Client: The target is an AMP-binding enzyme C-terminal domain-containing protein from Physalacriaceae.

Target sequence: MNTFDPDRAKLSEEVETIIYTHPGQYVREVVVAGVSAGTSRNRHEKLLRAWIVLSKAGEKAGDPAVVDALRRWTERNLVKSKWLHGGIEVVGEFPESSNGKTLRRVLVDDYERRVGVFLKGKL

Starting nanobody, numbered sequentially like the target: QVQLQESGGGLVQAGGSLRLSCAASGSSRPILIMGWYRQAPGKQRELVAHSSIIGITVYADSVKGRFTISRDNAKNTVYLQMNSLKPEDTAVYYCNAKTQSPSRRLQEYWGQGTQVTVSS

A model of the two together, with the target as the first chain:
Amino acid sequence: MNTFDPDRAKLSEEVETIIYTHPGQYVREVVVAGVSAGTSRNRHEKLLRAWIVLSKAGEKAGDPAVVDALRRWTERNLVKSKWLHGGIEVVGEFPESSNGKTLRRVLVDDYERRVGVFLKGKL
Amino acid sequence: QVQLQESGGGLVQAGGSLRLSCAASGSSRPILIMGWYRQAPGKQRELVAHSSIIGITVYADSVKGRFTISRDNAKNTVYLQMNSLKPEDTAVYYCNAKTQSPSRRLQEYWGQGTQVTVSS
């Protein structure tokens, strides 16, 4: 089974561009990256996930409405292999390096830790 | 710094056609989204159409079926074919371009605008 590589800049940029093009203009910042599926059987399988910082218009529309609108928008405009099966999360701010670069790995690690803690608690 | 040069505006009778062009220069990063907004006197600026670098297009409901956006990525140029023009299409049309900064934020650039006037 081939594992999706979430670090390929062109795939992430493609999905981010689609999110930015929603006519509602809900998004000020977006990061798309692959996350682990959350089980030991599928540790190498990655799902695309988005983190977004809302624009003023997105804040007025509200988190649940924006997330649903963006999910439908991406599914309308992308082939299934590029859908956000890992979900969409609204965040207040992205973590940044001292140089101002967004720390994508922090977002991924934080999510995967949360999923790992949840699974351990169920076992 | 991205600069946007619009052309193609003018005066046309209702039912007529115009083709707008906008060429972008000075960009060191790919231009993710290019498109057109318009503003009539006393009204808010509104989206008309935009096209992404990967070919996704969006139209305002008021122009669907009459306007067609197209884009030449090699030239960083976007075009708006406006057919079946109506007096309510009269406005200043602004080119807009969006690039992604290194911090993953959109940076937005505007042209100076071109007047489109549709007489009855």
């Amino acid at each position: 089974m081939n594992t999706f590589d979430p670090d390929r800049a062109k795939l992430s940029e493609e999905v981010e561009t689609i999110i930015y093009t929603h006519p509602g203009q809900y998004v000020r910042e977006v990061v798309v990256a692959g996350v682990s599926a959350g089980t030991s059987r599928n540790r190498h399988e990655k799902l695309l996930r988005a983190w977004i910082v809302l624009s003023k218009a997105g804040e007025k529309a509200g988190d649940p409405a924006v997330v649903d609108a963006l999910r439908r928008w991406t599914e309308r405009n992308l082939v299934k292999s590029k859908w956000l099966h890992g979900g969409i999360e609204v965040v207040g701010e992205f973590p940044e390096s001292s140089n101002g670069k967004t720390l994508r790995r922090v977002l991924v690690d934080d999510y995967e830790r949360r999923v790992g803690v949840f699974l351990k608690g169920k076992l | 710094q991205v600069q946007l040069q619009e052309s193609g505006g003018g005066l046309v009778q209702a039912g007529g056609s115009l083709r707008l062009s906008c060429a972008a220069s000075g960009s060191s990063r790919p231009i993710l989204i290019m498109g057109w907004y318009r503003q009539a006197p006393g009204k808010q600026r509104e989206l008309v159409a935009h096209s992404s670098i990967i070919g996704i297009t969006v139209y305002a409901d008021s122009v669907k079926g009459r306007f067609t956006i197209s884009r030449d990525n090699a030239k960083n140029t976007v075009y708006l074919q406006m057919n079946s023009l109506k007096p309510e299409d009269t406005a200043v049309y602004y080119c807009n371009a969006k690039t992604q900064s290194p911090s993953r934020r959109l940076q937005e650039y505007w042209g100076q605008g071109t007047q489109v006037t549709v007489s009855s």

Consultant: The structures and binding effects here may be plausible, but all are computed, not measured.

Client: What does P30I do to the nanobody?

Consultant: Predicted affinity falls. Pro30 in CDR1 has no lasting contact with the target, yet the isoleucine mutant cannot be placed reliably. Contacts don't explain this; proline's ring may help shape the loop.

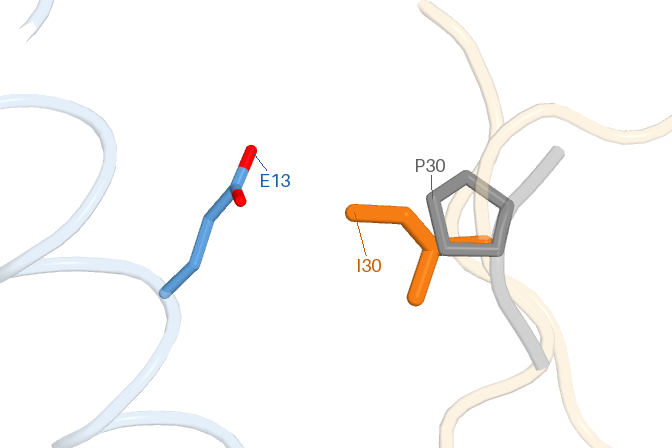
P30I near target Glu13, with the old side chain gray, the new one orange and target residues blue. Dashes in these pictures mark polar contacts in a single prediction; the text follows the consensus of the predictions, so the two can differ.

Client: How about S52Y with I56N, both in CDR2?

Consultant: The pair is computed to be unfavorable. Ser52 only grazes the target's Thr17 and Thr21, while Ile56 rests on its Ile18. The mutant's placement is uncertain, but tyrosine could crowd that helix, and asparagine is a poor nonpolar partner.

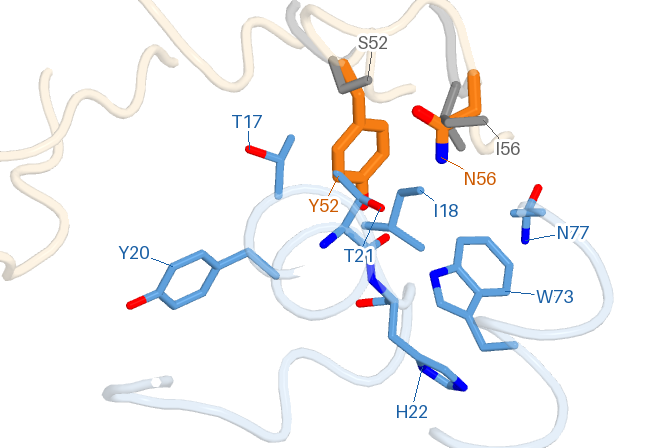
S52Y and I56N laid onto the earlier pose, near target Thr17, Ile18 and Thr21.

Client: And P30L, I54M, R105G and L106I together?

Consultant: That mutant is predicted to bind much worse, with no dependable binding mode. Glycine removes the salt bridges from CDR3's Arg105 to target Glu29 and Glu96. The changes also reshape Ile54, which meets target Glu14 and Ile18, and Leu106, which meets target Tyr20, so no single cause stands out.

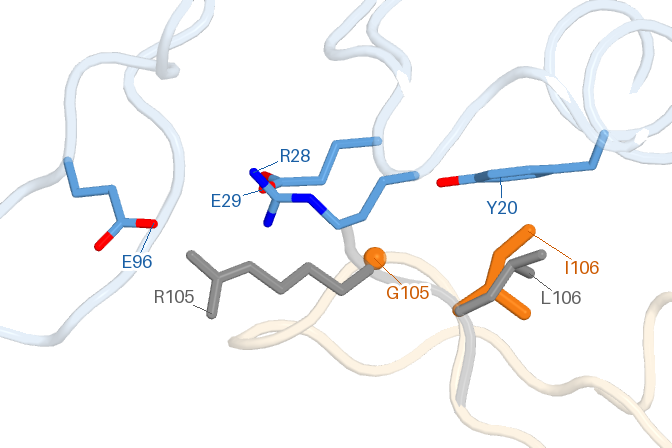
R105G and L106I laid onto the earlier pose, near target Tyr20, Glu29 and Glu96.

Client: What about P30K, S103E, R104S and R105I?

Consultant: These are expected to hurt, and the model settles on no clear arrangement. The binder's Arg104 pairs with target Glu16, and Arg105 with Glu29 and Glu96. Removing both charges while adding a glutamate next door plausibly suits this acidic surface poorly, though Pro30 is lost too.

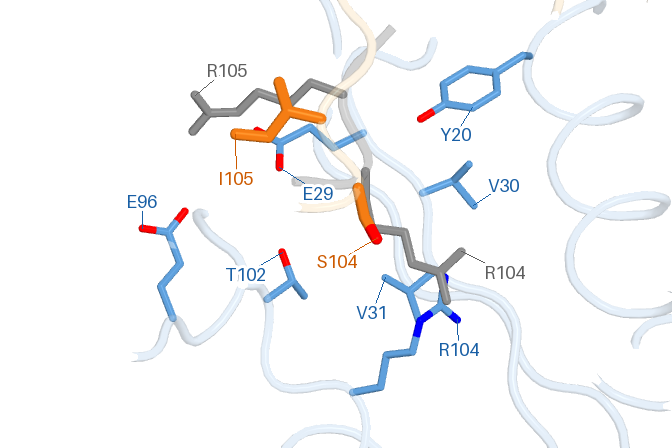
R104S and R105I near target Tyr20, Glu29 and Glu96.

Client: Suppose the changes are L32I and R104K.

Consultant: Predicted affinity rises, making this the working design. In CDR1, Leu32 only brushes target Thr17, whereas Ile32 lies against Tyr20. Lys104 keeps arginine's salt bridge to Glu16 and backbone hydrogen bond to Tyr20, and now touches Val31, though it remains near the target's like-charged Arg104. The binder's Lys98 loses its hydrogen bond to Gln25. Better nonpolar fit may outweigh that, but neither change is isolated.

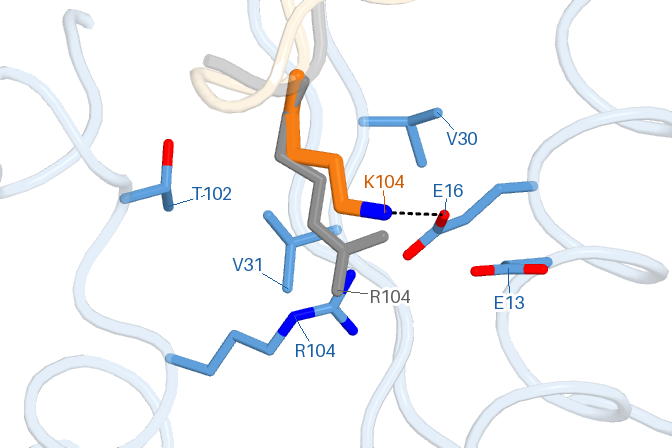
R104K near target Glu16, Val31 and Arg104.

Client: What happens with Q100Y on top of that?

Consultant: It is computed to be strongly favorable and joins the working design. Gln100 in CDR3 hydrogen-bonds to target Tyr20; tyrosine instead leans on Glu13 and hydrogen-bonds to Glu16. Its ring and hydroxyl seem suited to this helix, covering one glutamate's carbon chain while offering the other a polar partner. Binder Val58 also gains contact with Thr21. The gain comes despite losing the Ile32 contact with Tyr20, the Ser103 backbone bond to Thr102 and the Lys104 salt bridge.

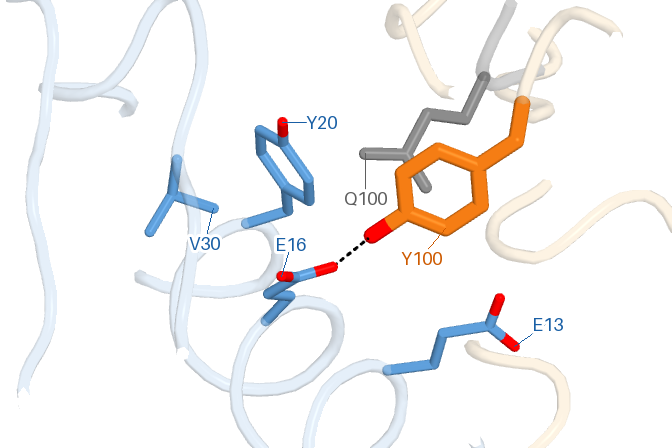
Q100Y near target Glu13, Glu16 and Tyr20.

Client: How do I56P and S103F fare?

Consultant: Predicted affinity drops sharply. Ile56 now sits against target Thr21 and Asn77; proline keeps Asn77 but trades Thr21 for Trp73. Phe103 touches target Lys101, as serine does. Binder Ile54 loses Thr17 and Val58 loses Thr21, so proline may distort CDR2. A new salt bridge from binder Arg29 to Glu13 and an Ile32 contact with Thr17 evidently don't compensate.

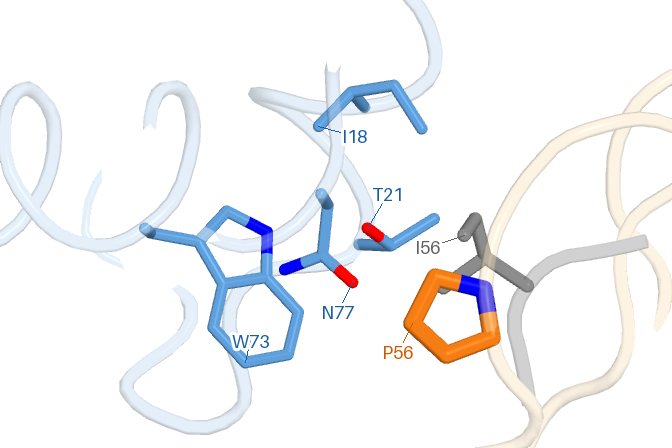
I56P near target Thr21, Trp73 and Asn77.

Client: And two phenylalanines, Y100F and L106F?

Consultant: They are expected to hurt badly, leaving the complex ill defined. Phe100 lacks the hydroxyl that can bond to target Glu16, and Phe106 puts a bulkier ring where leucine meets target Tyr20. Either could be responsible.

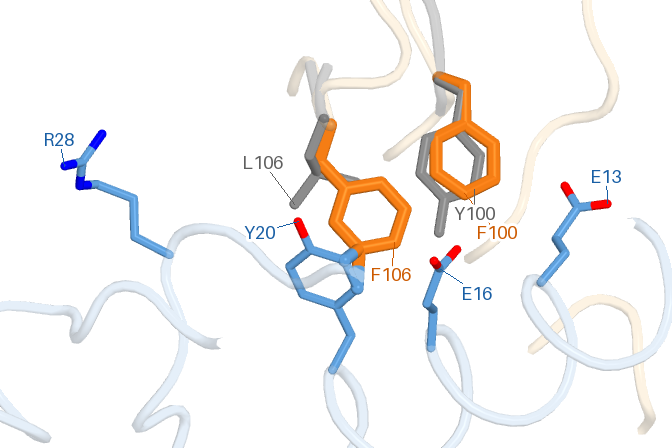
Y100F and L106F near target Glu13, Glu16 and Tyr20.

Client: What comes of K104T with R105G?

Consultant: The mutant is predicted to bind worse. Lys104 has only glancing contacts by now, but Arg105 forms salt bridges with target Glu29 and Glu96 and a hydrogen bond to the Gly100 backbone. Neither replacement engages the target. The binder moves, gaining contacts through Arg29 and Ile32 while losing those of Ile33 with Tyr20 and Thr21, and of Tyr37 with Gln25. Losing arginine's charge pairing is the likelier cause.

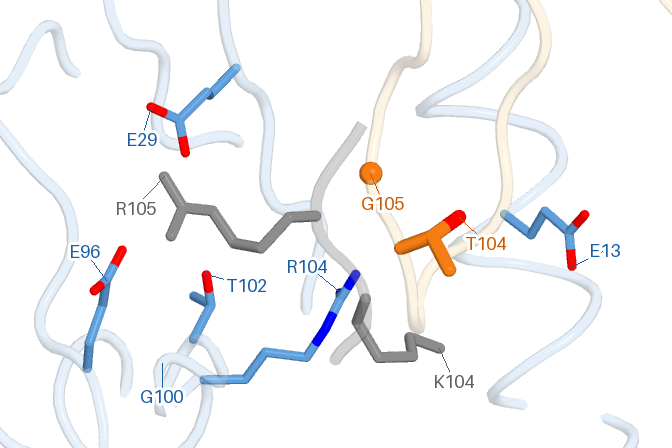
K104T and R105G near target Glu29, Glu96 and Gly100.

Client: What about I32L, I54D, I56S and Y100H?

Consultant: That set is computed to be very unfavorable and yields no trustworthy pose. Ile54 covers target Thr17 and Ile18, so aspartate would put a charge on a largely nonpolar patch. Serine offers less surface than Ile56, and histidine may not reach Glu16 as tyrosine does. Their separate effects are unknown.

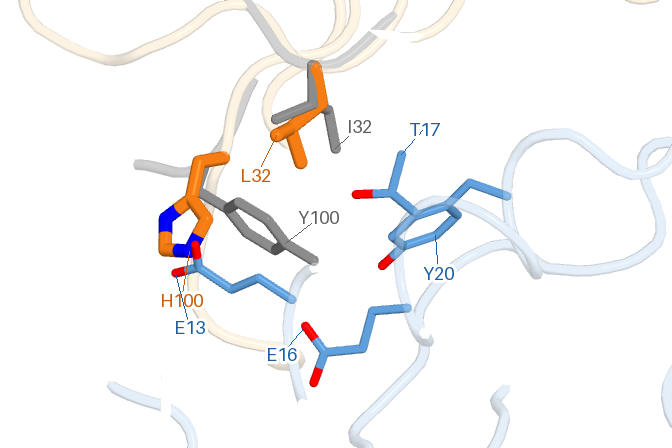
Y100H and I32L laid onto the earlier pose, near target Glu13, Glu16, Thr17 and Tyr20.

Client: Take S52F, I54V, S103D and L106A.

Consultant: Predicted affinity falls steeply, and where the binder sits is unclear. Valine and alanine trim the side chains that meet target Ile18 and Tyr20. Phenylalanine, like the earlier tyrosine at 52, may be too large beside Thr17 and Thr21.

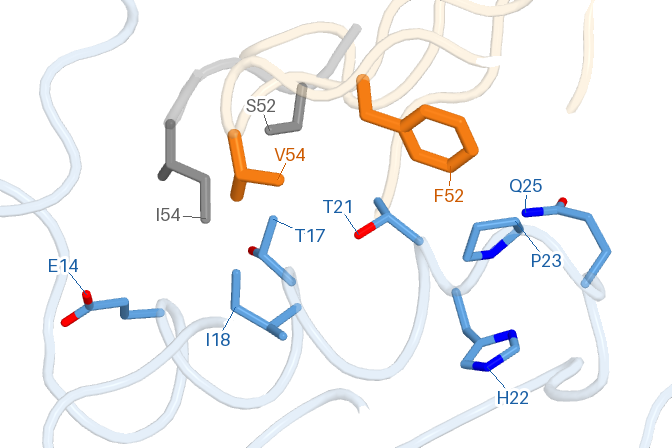
S52F and I54V near target Thr17, Ile18 and Thr21.

Client: And I54W, S103V, R105W and L106I?

Consultant: This one is predicted to bind far worse, again without a convincing placement. Tryptophan cannot replace Arg105's salt bridges to target Glu29 and Glu96. A second large ring where Ile54 meets Thr17 and Ile18 might add to the problem.

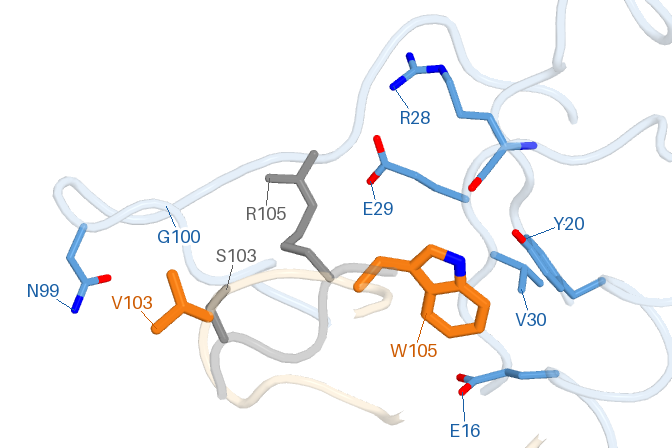
R105W and S103V near target Arg28, Glu29 and Gly100.

Client: What does P102G do alone?

Consultant: It is expected to hurt considerably. Neither residue at this CDR3 position holds on to the target, and binder Ile32 even gains contact with Thr17, so contacts don't account for it. Proline may brace the loop carrying Tyr100 and Arg105, where glycine would loosen it.

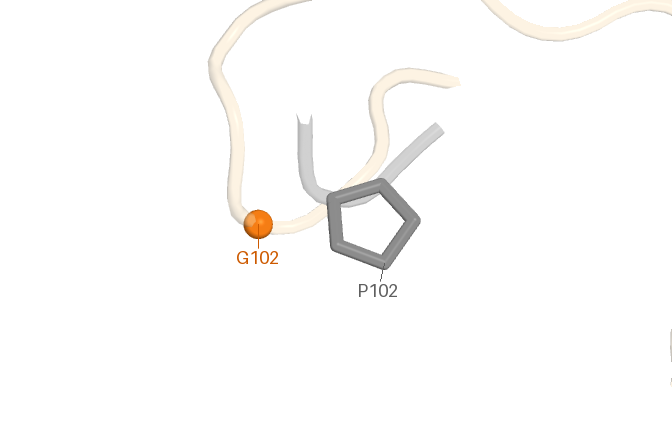
P102G, with no target residue close enough to be drawn.

Client: How about G55N, I56V, S103G and Q107E?

Consultant: The combination is computed to be favorable and becomes the working design. The binder settles differently: Val56 meets target Pro23 and Trp73 in place of isoleucine's Thr21 and Asn77. Gly103 gives up serine's contact with Lys101 and restores the backbone hydrogen bond to Thr102. Asn55 and Glu107, like their predecessors, make no persistent contact. Binder Ile32 gains Thr17 and Tyr20, and His50 gains Gln25, while Ile33 and Tyr37 lose their partners. Smaller side chains at 56 and 103 may permit this seating, but the credit can't be divided.

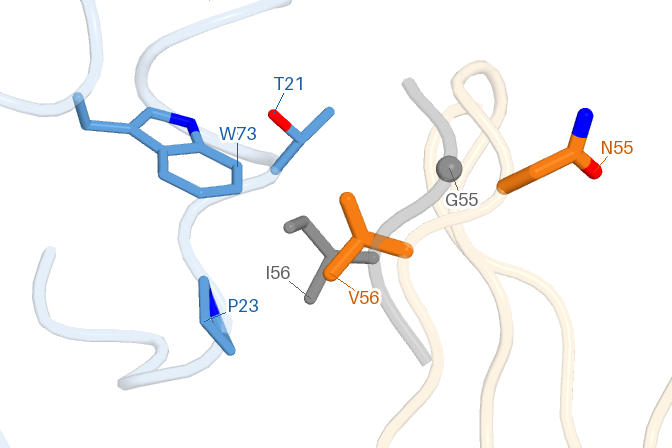
I56V and G55N near target Thr21, Pro23 and Trp73, with the old binder laid onto the new pose.

Client: What of I54Y, V58T, Y100H and G103I?

Consultant: Predicted affinity goes down. Tyr54 spreads over target Glu14, Thr17 and Ile18, leaving Thr21, and Thr58 keeps Pro23 while adding a hydrogen bond to the Thr21 backbone. However, His100 retains only Glu13, losing Glu16, and Ile103 gives up the bond to Thr102. As the binder repositions, Ile33 takes over Tyr20 from Ile32, and His50 and Ser52 lose contacts. The missing CDR3 hydrogen bonds may outweigh the gains.

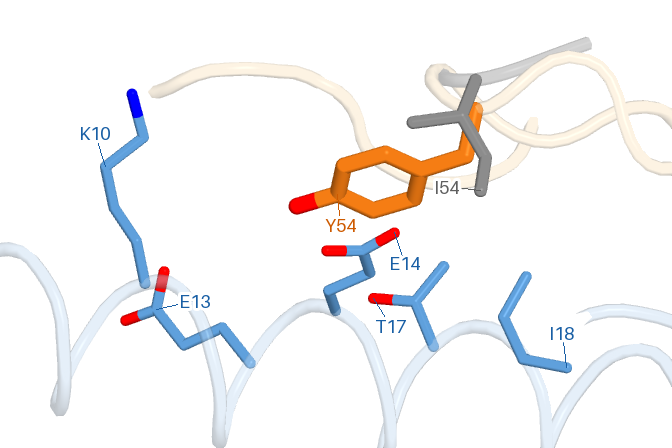
I54Y near target Glu14, Thr17 and Ile18, with the old binder laid onto the new pose.

Client: And R29G, I32L, G103D and K104G?

Consultant: They are expected to hurt greatly, with no reliable structure for the complex. Arg29 has no regular partner, but Ile32 meets target Thr17 and Tyr20, and Gly103 and Lys104 make backbone hydrogen bonds to Thr102 and Tyr20. Such bonds depend on loop shape, which aspartate and glycine could alter.

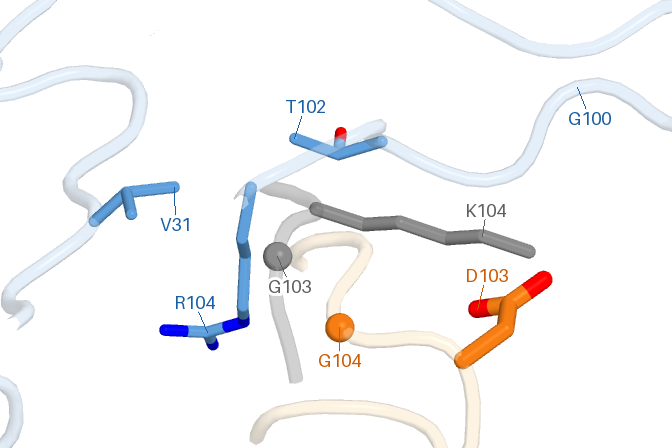
G103D and K104G laid onto the earlier pose, near target Val31, Thr102 and Arg104.

Client: Which design is best overall?

Consultant: The one carrying L32I, G55N, I56V, Q100Y, S103G, R104K and Q107E. It is predicted to bind far better than the start, with a confidently modelled interface.

Its sequence: QVQLQESGGGLVQAGGSLRLSCAASGSSRPIIIMGWYRQAPGKQRELVAHSSIINVTVYADSVKGRFTISRDNAKNTVYLQMNSLKPEDTAVYYCNAKTYSPGKRLEEYWGQGTQVTVSS

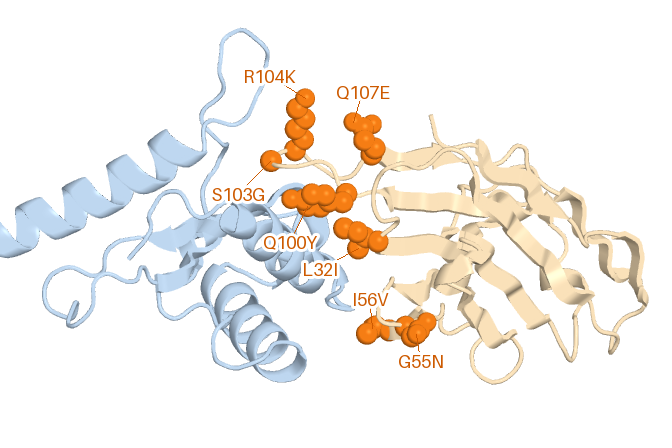
The final complex, with the target pale blue, the binder pale orange and side chains that differ from the start as orange spheres.

Client: So what does this target want from a binder?

Consultant: The predictions favor tyrosine at binder position 100, against target Glu13 and hydrogen-bonded to Glu16; it is the clearest single gain. They also favor moderate aliphatic side chains: Ile32 and Leu106 on target Tyr20, Ile54 on Ile18 and Thr21, and Val56 and Val58 around Pro23, with Val56 reaching Trp73. A small Ser52 fits against Thr21, and His50 meets Gln25. In CDR3, Arg105 supplies positive charge for Glu29 despite the nearby target Arg28, while Gly103 and Lys104 bond through backbone to Thr102 and Tyr20.

The predictions argue against replacing Pro30 or Pro102, although neither grips the target. With less certainty, since these changes come in groups, they disfavor aromatics at 52 and 54, polar residues or proline at 56, acidic or bulky residues at 103, and giving up Tyr100, Arg105 or Leu106.